# Fitting a Helical Minibinder to an F420-Dependent Oxidoreductase

The target is a TIGR03564 family F420-dependent oxidoreductase from Dehalococcoidia bacterium, possibly one domain of it. Enzymes of this kind use the cofactor F420 to move hydride. The binder is an 88-residue minibinder.

Target sequence: MFRAWGGQSLRTSRSRRAYHRGGPEPGAAGGSPMGMRIITRAPGGGAADAVSAIVEPYKKIEADGFQSAWIGNHLNHDAMTICALAGQATSTIELGTAIVPTYPRHPMVMAQQALTTNMVCGGRFILGLGLSHKFIVEDWQGLTWSTPIRHLREYLEVLNPLLDGDLVNHNGQEYRVHMNNAPFTQLDVPGGGRPKVLIAALGPGTLKVTGELADGTSMFWCGPNYIEQTAVPTITKAADSVGRPAPRIIAGIPISVTNNEEAARASCGKVWEVYGKIYSYRKVIAAEGVSGVAEMAIVGDEATVRAQLKRLESIGVTDYNGAILPVPEDPDAPQRTYEFLKDLNTNGI

Starting design: MSDFFEDFFEAEALFLLMMVEFPDAIIELLRKLIKENNDDDDDDEDEEFLEEFRDLFESDEVDAATKFYLASTINDLMMFTFDGDDDD

The starting design places four helices and its C-terminal tail against the target. On helix 1, F4 and F5 meet the target's I61, Y338, I324 and P334. On helix 2, L29 and K32 lie against the target's F135, and E36 hydrogen-bonds to the backbone of K134 and F135. F49 on helix 3 covers the target's E273, V274 and K277, while D46 forms a salt bridge with K277. Helix 4 brings Y69 to the target's V271, W272 and P326, and D76 to R41. In the tail, F80 and F82 reach a patch that includes the target's A98, I99 and L202.

Structures and outcomes here are all computed: they are a prediction model's reasonable guesses, not measurements. Each trial changes the running best, which at first is the starting design.

## Trial 1: F4M and F80Y

Q: What happens when F4 on helix 1 becomes methionine and F80 in the tail becomes tyrosine?

A: The pair ranks about level with the running best, which stays as it was. M4 still meets the target's Y338 but trades I61 for K60. Y80 leaves A98 and I99 for the target's A200 and F220, and its backbone hydrogen-bonds to H133. Both new side chains can still make nonpolar contact, which may be why little changes.

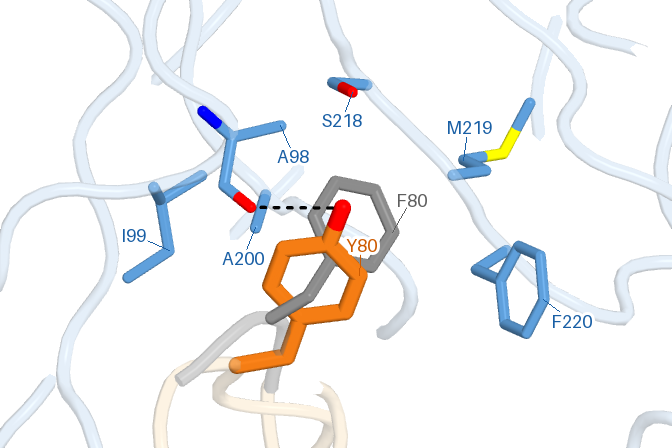
F80Y, with the old side chain in gray, the new one in orange and the target's residues, including A98, I99, A200 and F220, in blue. Here and below, any dashes link polar atoms that lie close in one sampled model; the text goes by what most predictions agree on, which may be fewer bonds.

## Trial 2: D85E

Q: Near the end of the tail, does it matter if D85 becomes the longer glutamate?

A: Hardly: the prediction sees no real difference, and the running best is kept. Neither acid holds a steady contact with the target. The charge is the same and only the length differs, so a near-tie is unsurprising.

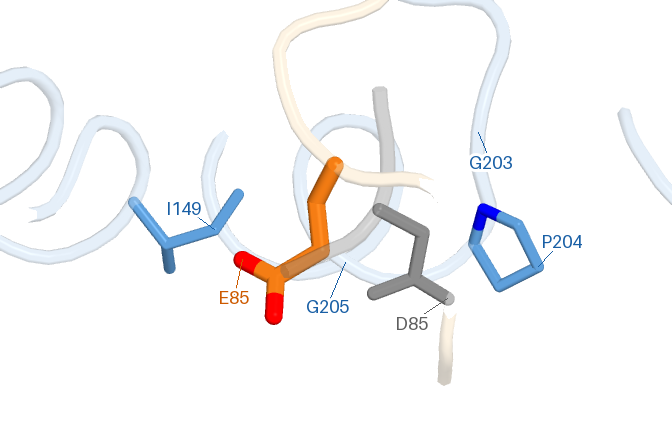
D85E, shown near the target's I149, G203, P204 and G205.

## Trial 3: L33I, N37Q and D85E

Q: What if D85E returns alongside L33I on helix 2 and N37Q in the loop just after it?

A: This trio comes out ahead in the prediction and becomes the running best. L33 touches only the target's H133, whereas I33 also meets F135 and I278. N37 gives up its contacts with I278 and Y279, including a backbone-to-backbone hydrogen bond with Y279, and Q37 hydrogen-bonds to S280 instead. E85 just grazes I149. Since D85E alone made no difference, the gain probably comes from the other two, perhaps through the wider nonpolar contact at I33, but they are not separated.

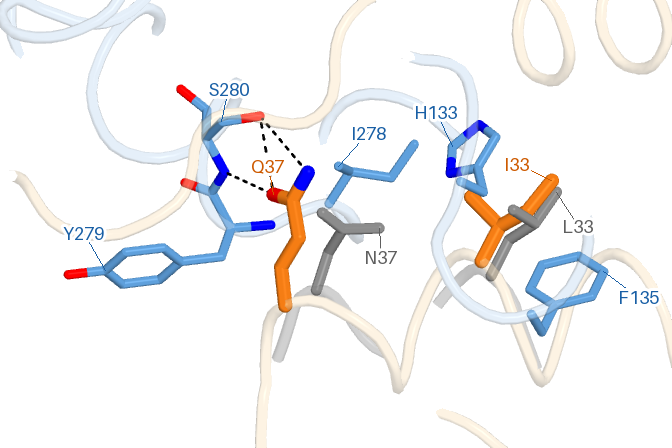
L33I and N37Q, with the target's H133, F135, I278, Y279 and S280.

## Trial 4: E45Y, F49R and E85D

Q: On helix 3, can E45 become tyrosine and F49 arginine, while E85 goes back to aspartate?

A: The modelled interface deteriorates, and none of the three is carried forward. In the running best, F49 covers the target's E273, V274 and K277, and E45 lies at the edge of K277. The new model is too uncertain for its contacts to be read. One plausible problem is that R49 puts a positive charge where an aromatic ring had been, close to the positive K277.

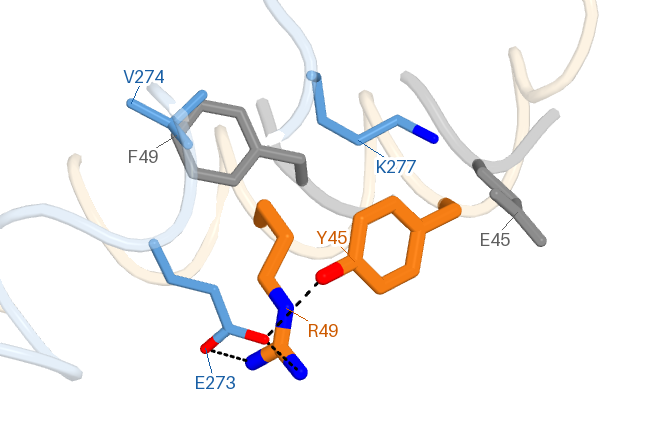
F49R and E45Y, beside the target's E273, V274 and K277.

## Trial 5: K32V and E36T

Q: Can helix 2 do without two of its charges, with K32 as valine and E36 as threonine?

A: This version is predicted to bind more weakly, so the running best stands. K32 lies along the target's F135 and forms a salt bridge with D139. E36 hydrogen-bonds to H133 and to the backbone of K134. Here too the new placement is unreliable, so the replacement contacts are unknown. Valine cannot form that salt bridge and threonine carries no charge, which may account for the drop.

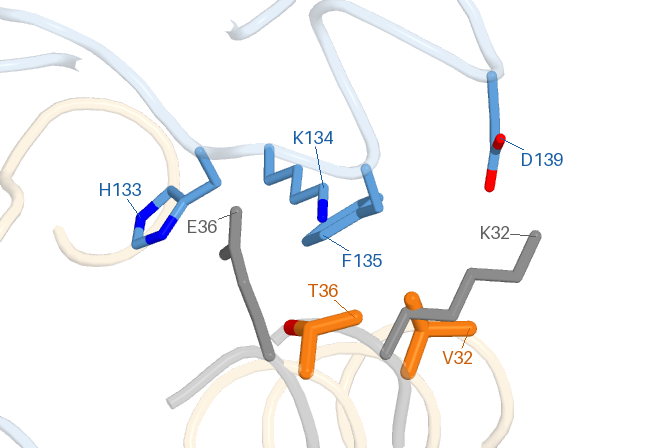
E36T and K32V, near the target's H133, K134, F135 and D139.

## Trial 6: L14F, E45A and F80Y

Q: What does F80Y do when it comes with L14F on helix 1 and E45A on helix 3?

A: The result is a near-tie, and the running best does not change. F14 keeps only a light touch on the target's N76, where L14 also met G46. A45 grazes K277 much as E45 did. Y80 swaps F220 for A98, I99 and A200, and its backbone hydrogen-bonds to H133. These small gains and losses may simply offset one another.

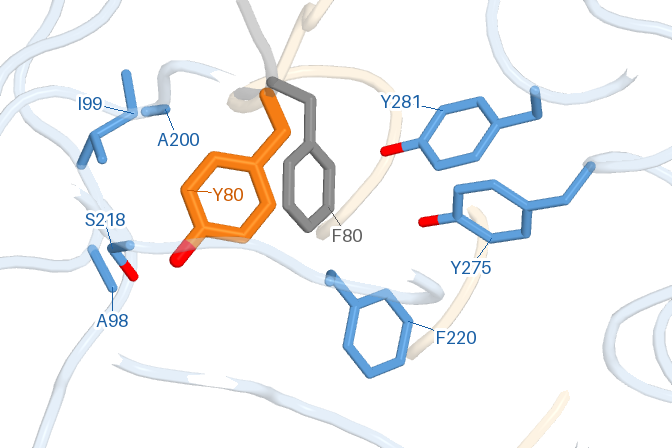
F80Y, with the target's A98, I99, A200, F220 and neighboring residues.

## Trial 7: D3S, S72R and D86E

Q: What follows from D3S at the start of the chain, S72R on helix 4 and D86E in the tail?

A: The modelled interface improves, and all three changes join the running best. Position 3 has no steady contact before or after. S72 hydrogen-bonds to the target's R41, while R72 lies alongside it despite the matching positive charge. E86 gains contact with I149, and nearby T73 and N75 pick up hydrogen bonds to W272 and to the backbone of N73. The extra contacts may help, but the trial cannot say which change matters.

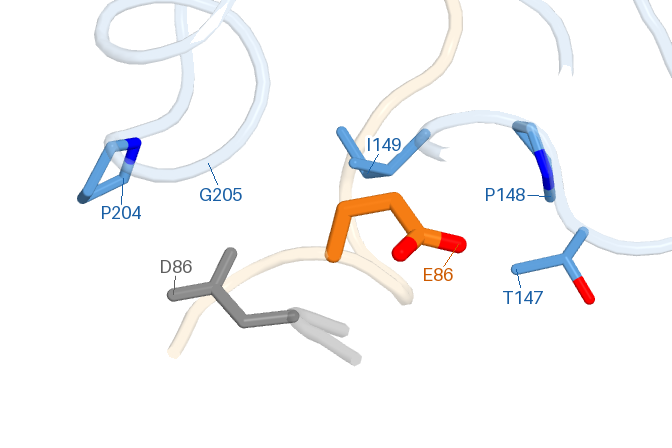
D86E, near the target's T147, P148, I149, P204 and G205.

## Trial 8: A11V, L29Y and Y69E

Q: How does the design take A11V on helix 1, L29Y on helix 2 and Y69E on helix 4?

A: It ranks worse, and the running best is kept. Y29 holds the same target residues as L29, F135 and W140, while V11 touches G44 more lightly than A11 did. The largest shift is at position 69. Y69 covers the target's V271, W272 and P326 and hydrogen-bonds to the backbone of I324; E69 gains a salt bridge with R41 but loses W272 and that hydrogen bond. The lost aromatic contact is a likely cause, though not an isolated one.

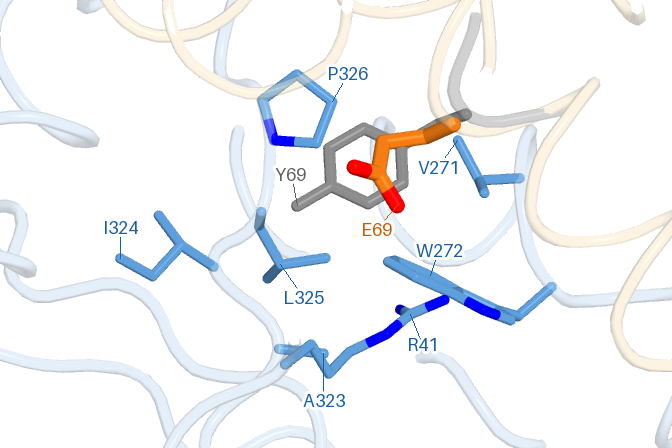
Y69E, with the target's R41, V271, W272, I324 and P326.

## Trial 9: F80S

Q: What if F80 becomes the small, polar serine, with nothing else altered?

A: The change comes out behind in the prediction and is not kept. F80 rests on the target's F220. S80 loses that contact, although it hydrogen-bonds to H133 and, backbone to backbone, to S132. With only one change made, the drop belongs to F80S, and the likely reason is the loss of a large nonpolar ring.

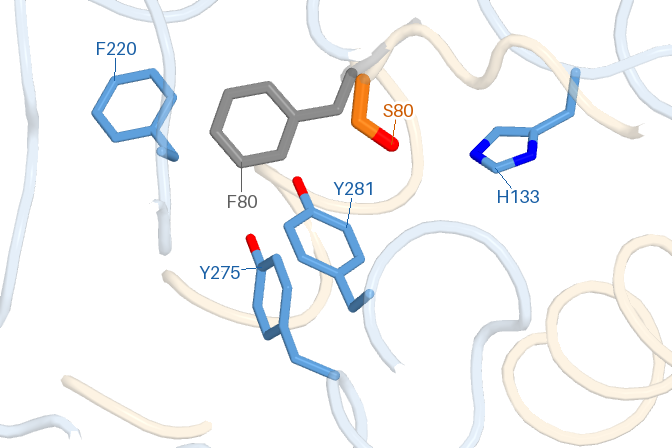
F80S, near the target's H133, F220, Y275 and Y281.

## Trial 10: T66I

Q: On helix 4, what does T66 gain or lose by becoming isoleucine?

A: It ranks better, and I66 enters the running best. T66 only brushes the target's V271 and P326. I66 settles against both and also reaches S267, K270 and P328. This single change suggests that the spot favors a larger, fully nonpolar side chain.

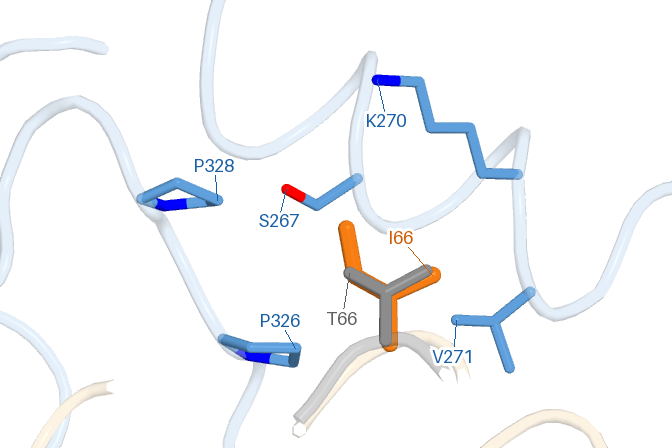
T66I, with the target's S267, K270, V271, P326 and P328.

## Trial 11: I34L, N38F and L56Q

Q: Can the end of helix 2 and the loop after it take I34L and N38F, with L56Q on helix 3?

A: The prediction falls a long way, and the running best stays put. L34 keeps the target's K277 and adds I278. F38 lies against K277 but loses N38's hydrogen bond to that residue's backbone, and Q56 has only a slight hold on K270, where L56 sat firmly. The whole binder also shifts on the target. Losing polar contact at 38 and nonpolar contact at 56 may both contribute, but the trial cannot divide the blame.

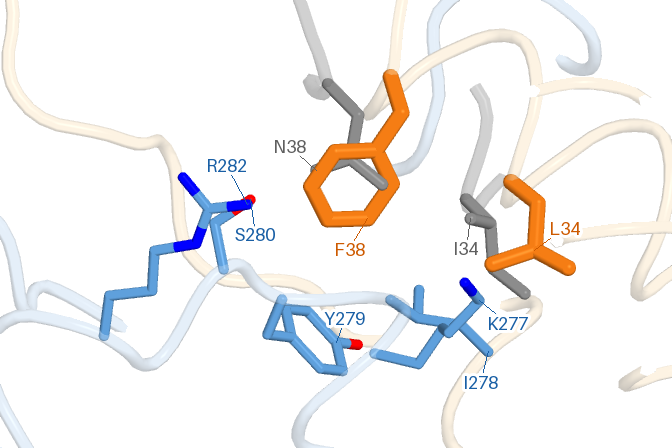
N38F and I34L, around the target's K277, I278, Y279, S280 and R282.

## Trial 12: F5Y, Y69E and R72K

Q: How does Y69E fare in different company, with F5Y on helix 1 and R72K on helix 4?

A: The set is predicted to bind more weakly and is dropped. Y5 hydrogen-bonds to the backbone of the target's I324 and keeps P326 and P334, but no longer covers I324 and L325. E69 again gains R41 and loses W272. K72 sits by R41 just as R72 did, like charge beside like charge. The loss of the Y69 ring is again a reasonable suspect, but not a proven one.

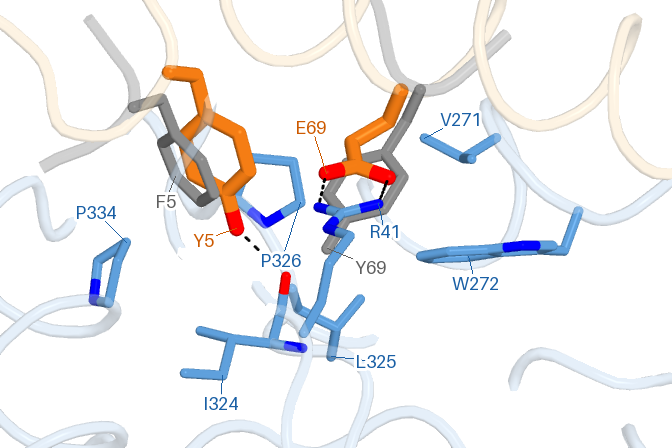
Y69E and F5Y, with the target's R41, V271, W272, I324, P326 and P334.

## Trial 13: E36Q, F49L and F82T

Q: What if E36Q on helix 2, F49L on helix 3 and F82T in the tail are made together?

A: This ranks far worse, so nothing carries over. Q36 loses E36's hydrogen bond to the target's H133, L49 keeps K277 but not E273 or V274, and T82 loses A200, A201, L202 and Y281, keeping only its backbone hydrogen bond to S280. The binder also moves on the target. Trading two aromatic rings for smaller side chains probably hurts, though the three changes remain entangled.

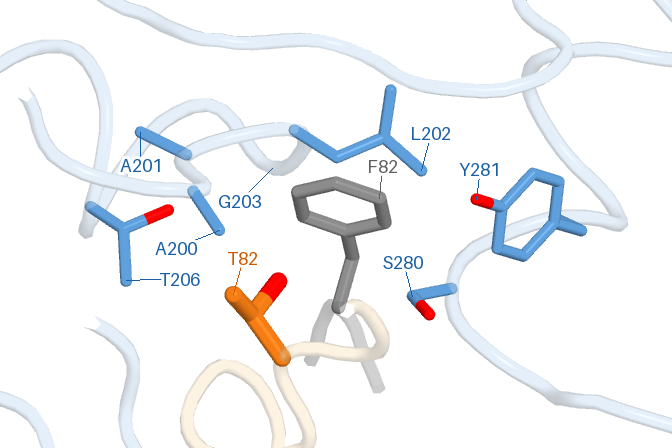
F82T, near the target's A200, A201, L202, S280 and Y281.

## Trial 14: F8M and N75Q

Q: What do F8M on helix 1 and N75Q on helix 4 do together?

A: They come out ahead in the prediction, and both enter the running best. M8 has a weaker hold on the target's P43 than F8 had. Q75 keeps N75's contact and hydrogen bond with H74 but gives up the one to the backbone of N73, while neighboring D76 gains a hydrogen bond to H74. These mixed contacts do not clearly explain the gain.

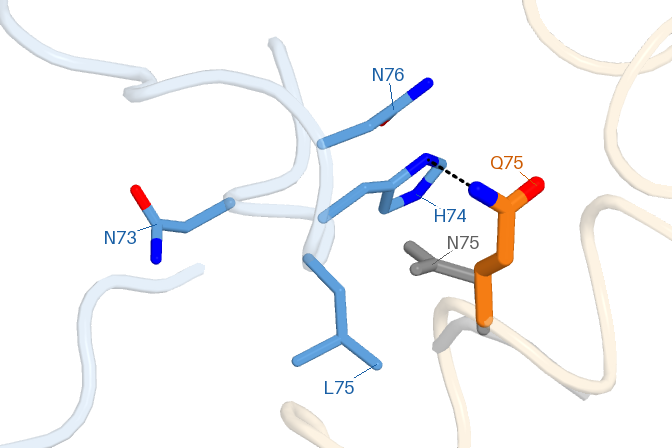
N75Q, with the target's N73, H74, L75 and N76.

## What this target wants from a binder

The design from Trial 14 is the overall best, and it ranks far better than the starting design in the prediction. It carries D3S, F8M, L33I, N37Q, T66I, S72R, N75Q, D85E and D86E.

Final design: MSSFFEDMFEAEALFLLMMVEFPDAIIELLRKIIKEQNDDDDDDEDEEFLEEFRDLFESDEVDAAIKFYLARTIQDLMMFTFDGEEDD

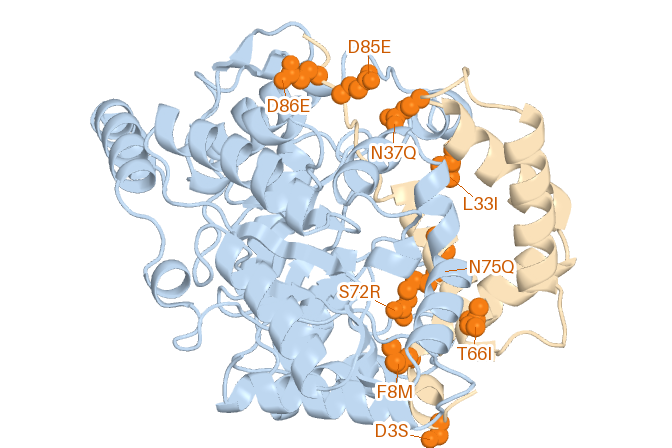
The whole final complex, with the target in pale blue, the binder in pale orange and the side chains that differ from the start as orange spheres.

The predictions favor a nonpolar side chain at position 66, against the target's V271 and P326; T66I is the clearest gain because it was made alone. Position 80 wants an aromatic ring: phenylalanine and tyrosine rank about level, while serine falls behind. Position 69 seems to want tyrosine, which reaches V271, W272 and P326, since both sets containing Y69E rank worse.

Other lessons are less certain because changes came together. Aromatic F49 looks worth keeping beside E273, V274 and K277, as does F82 in its pocket near L202. On helix 2, E36 appears useful for its hydrogen bonds around H133 and K134, and I33 for its nonpolar reach. An amide at 75 suits H74, and arginine at 72 is tolerated beside R41 despite the like charge.

What the predictions advise against is giving up large nonpolar contacts for small or charged side chains, even when a new hydrogen bond or salt bridge appears in exchange.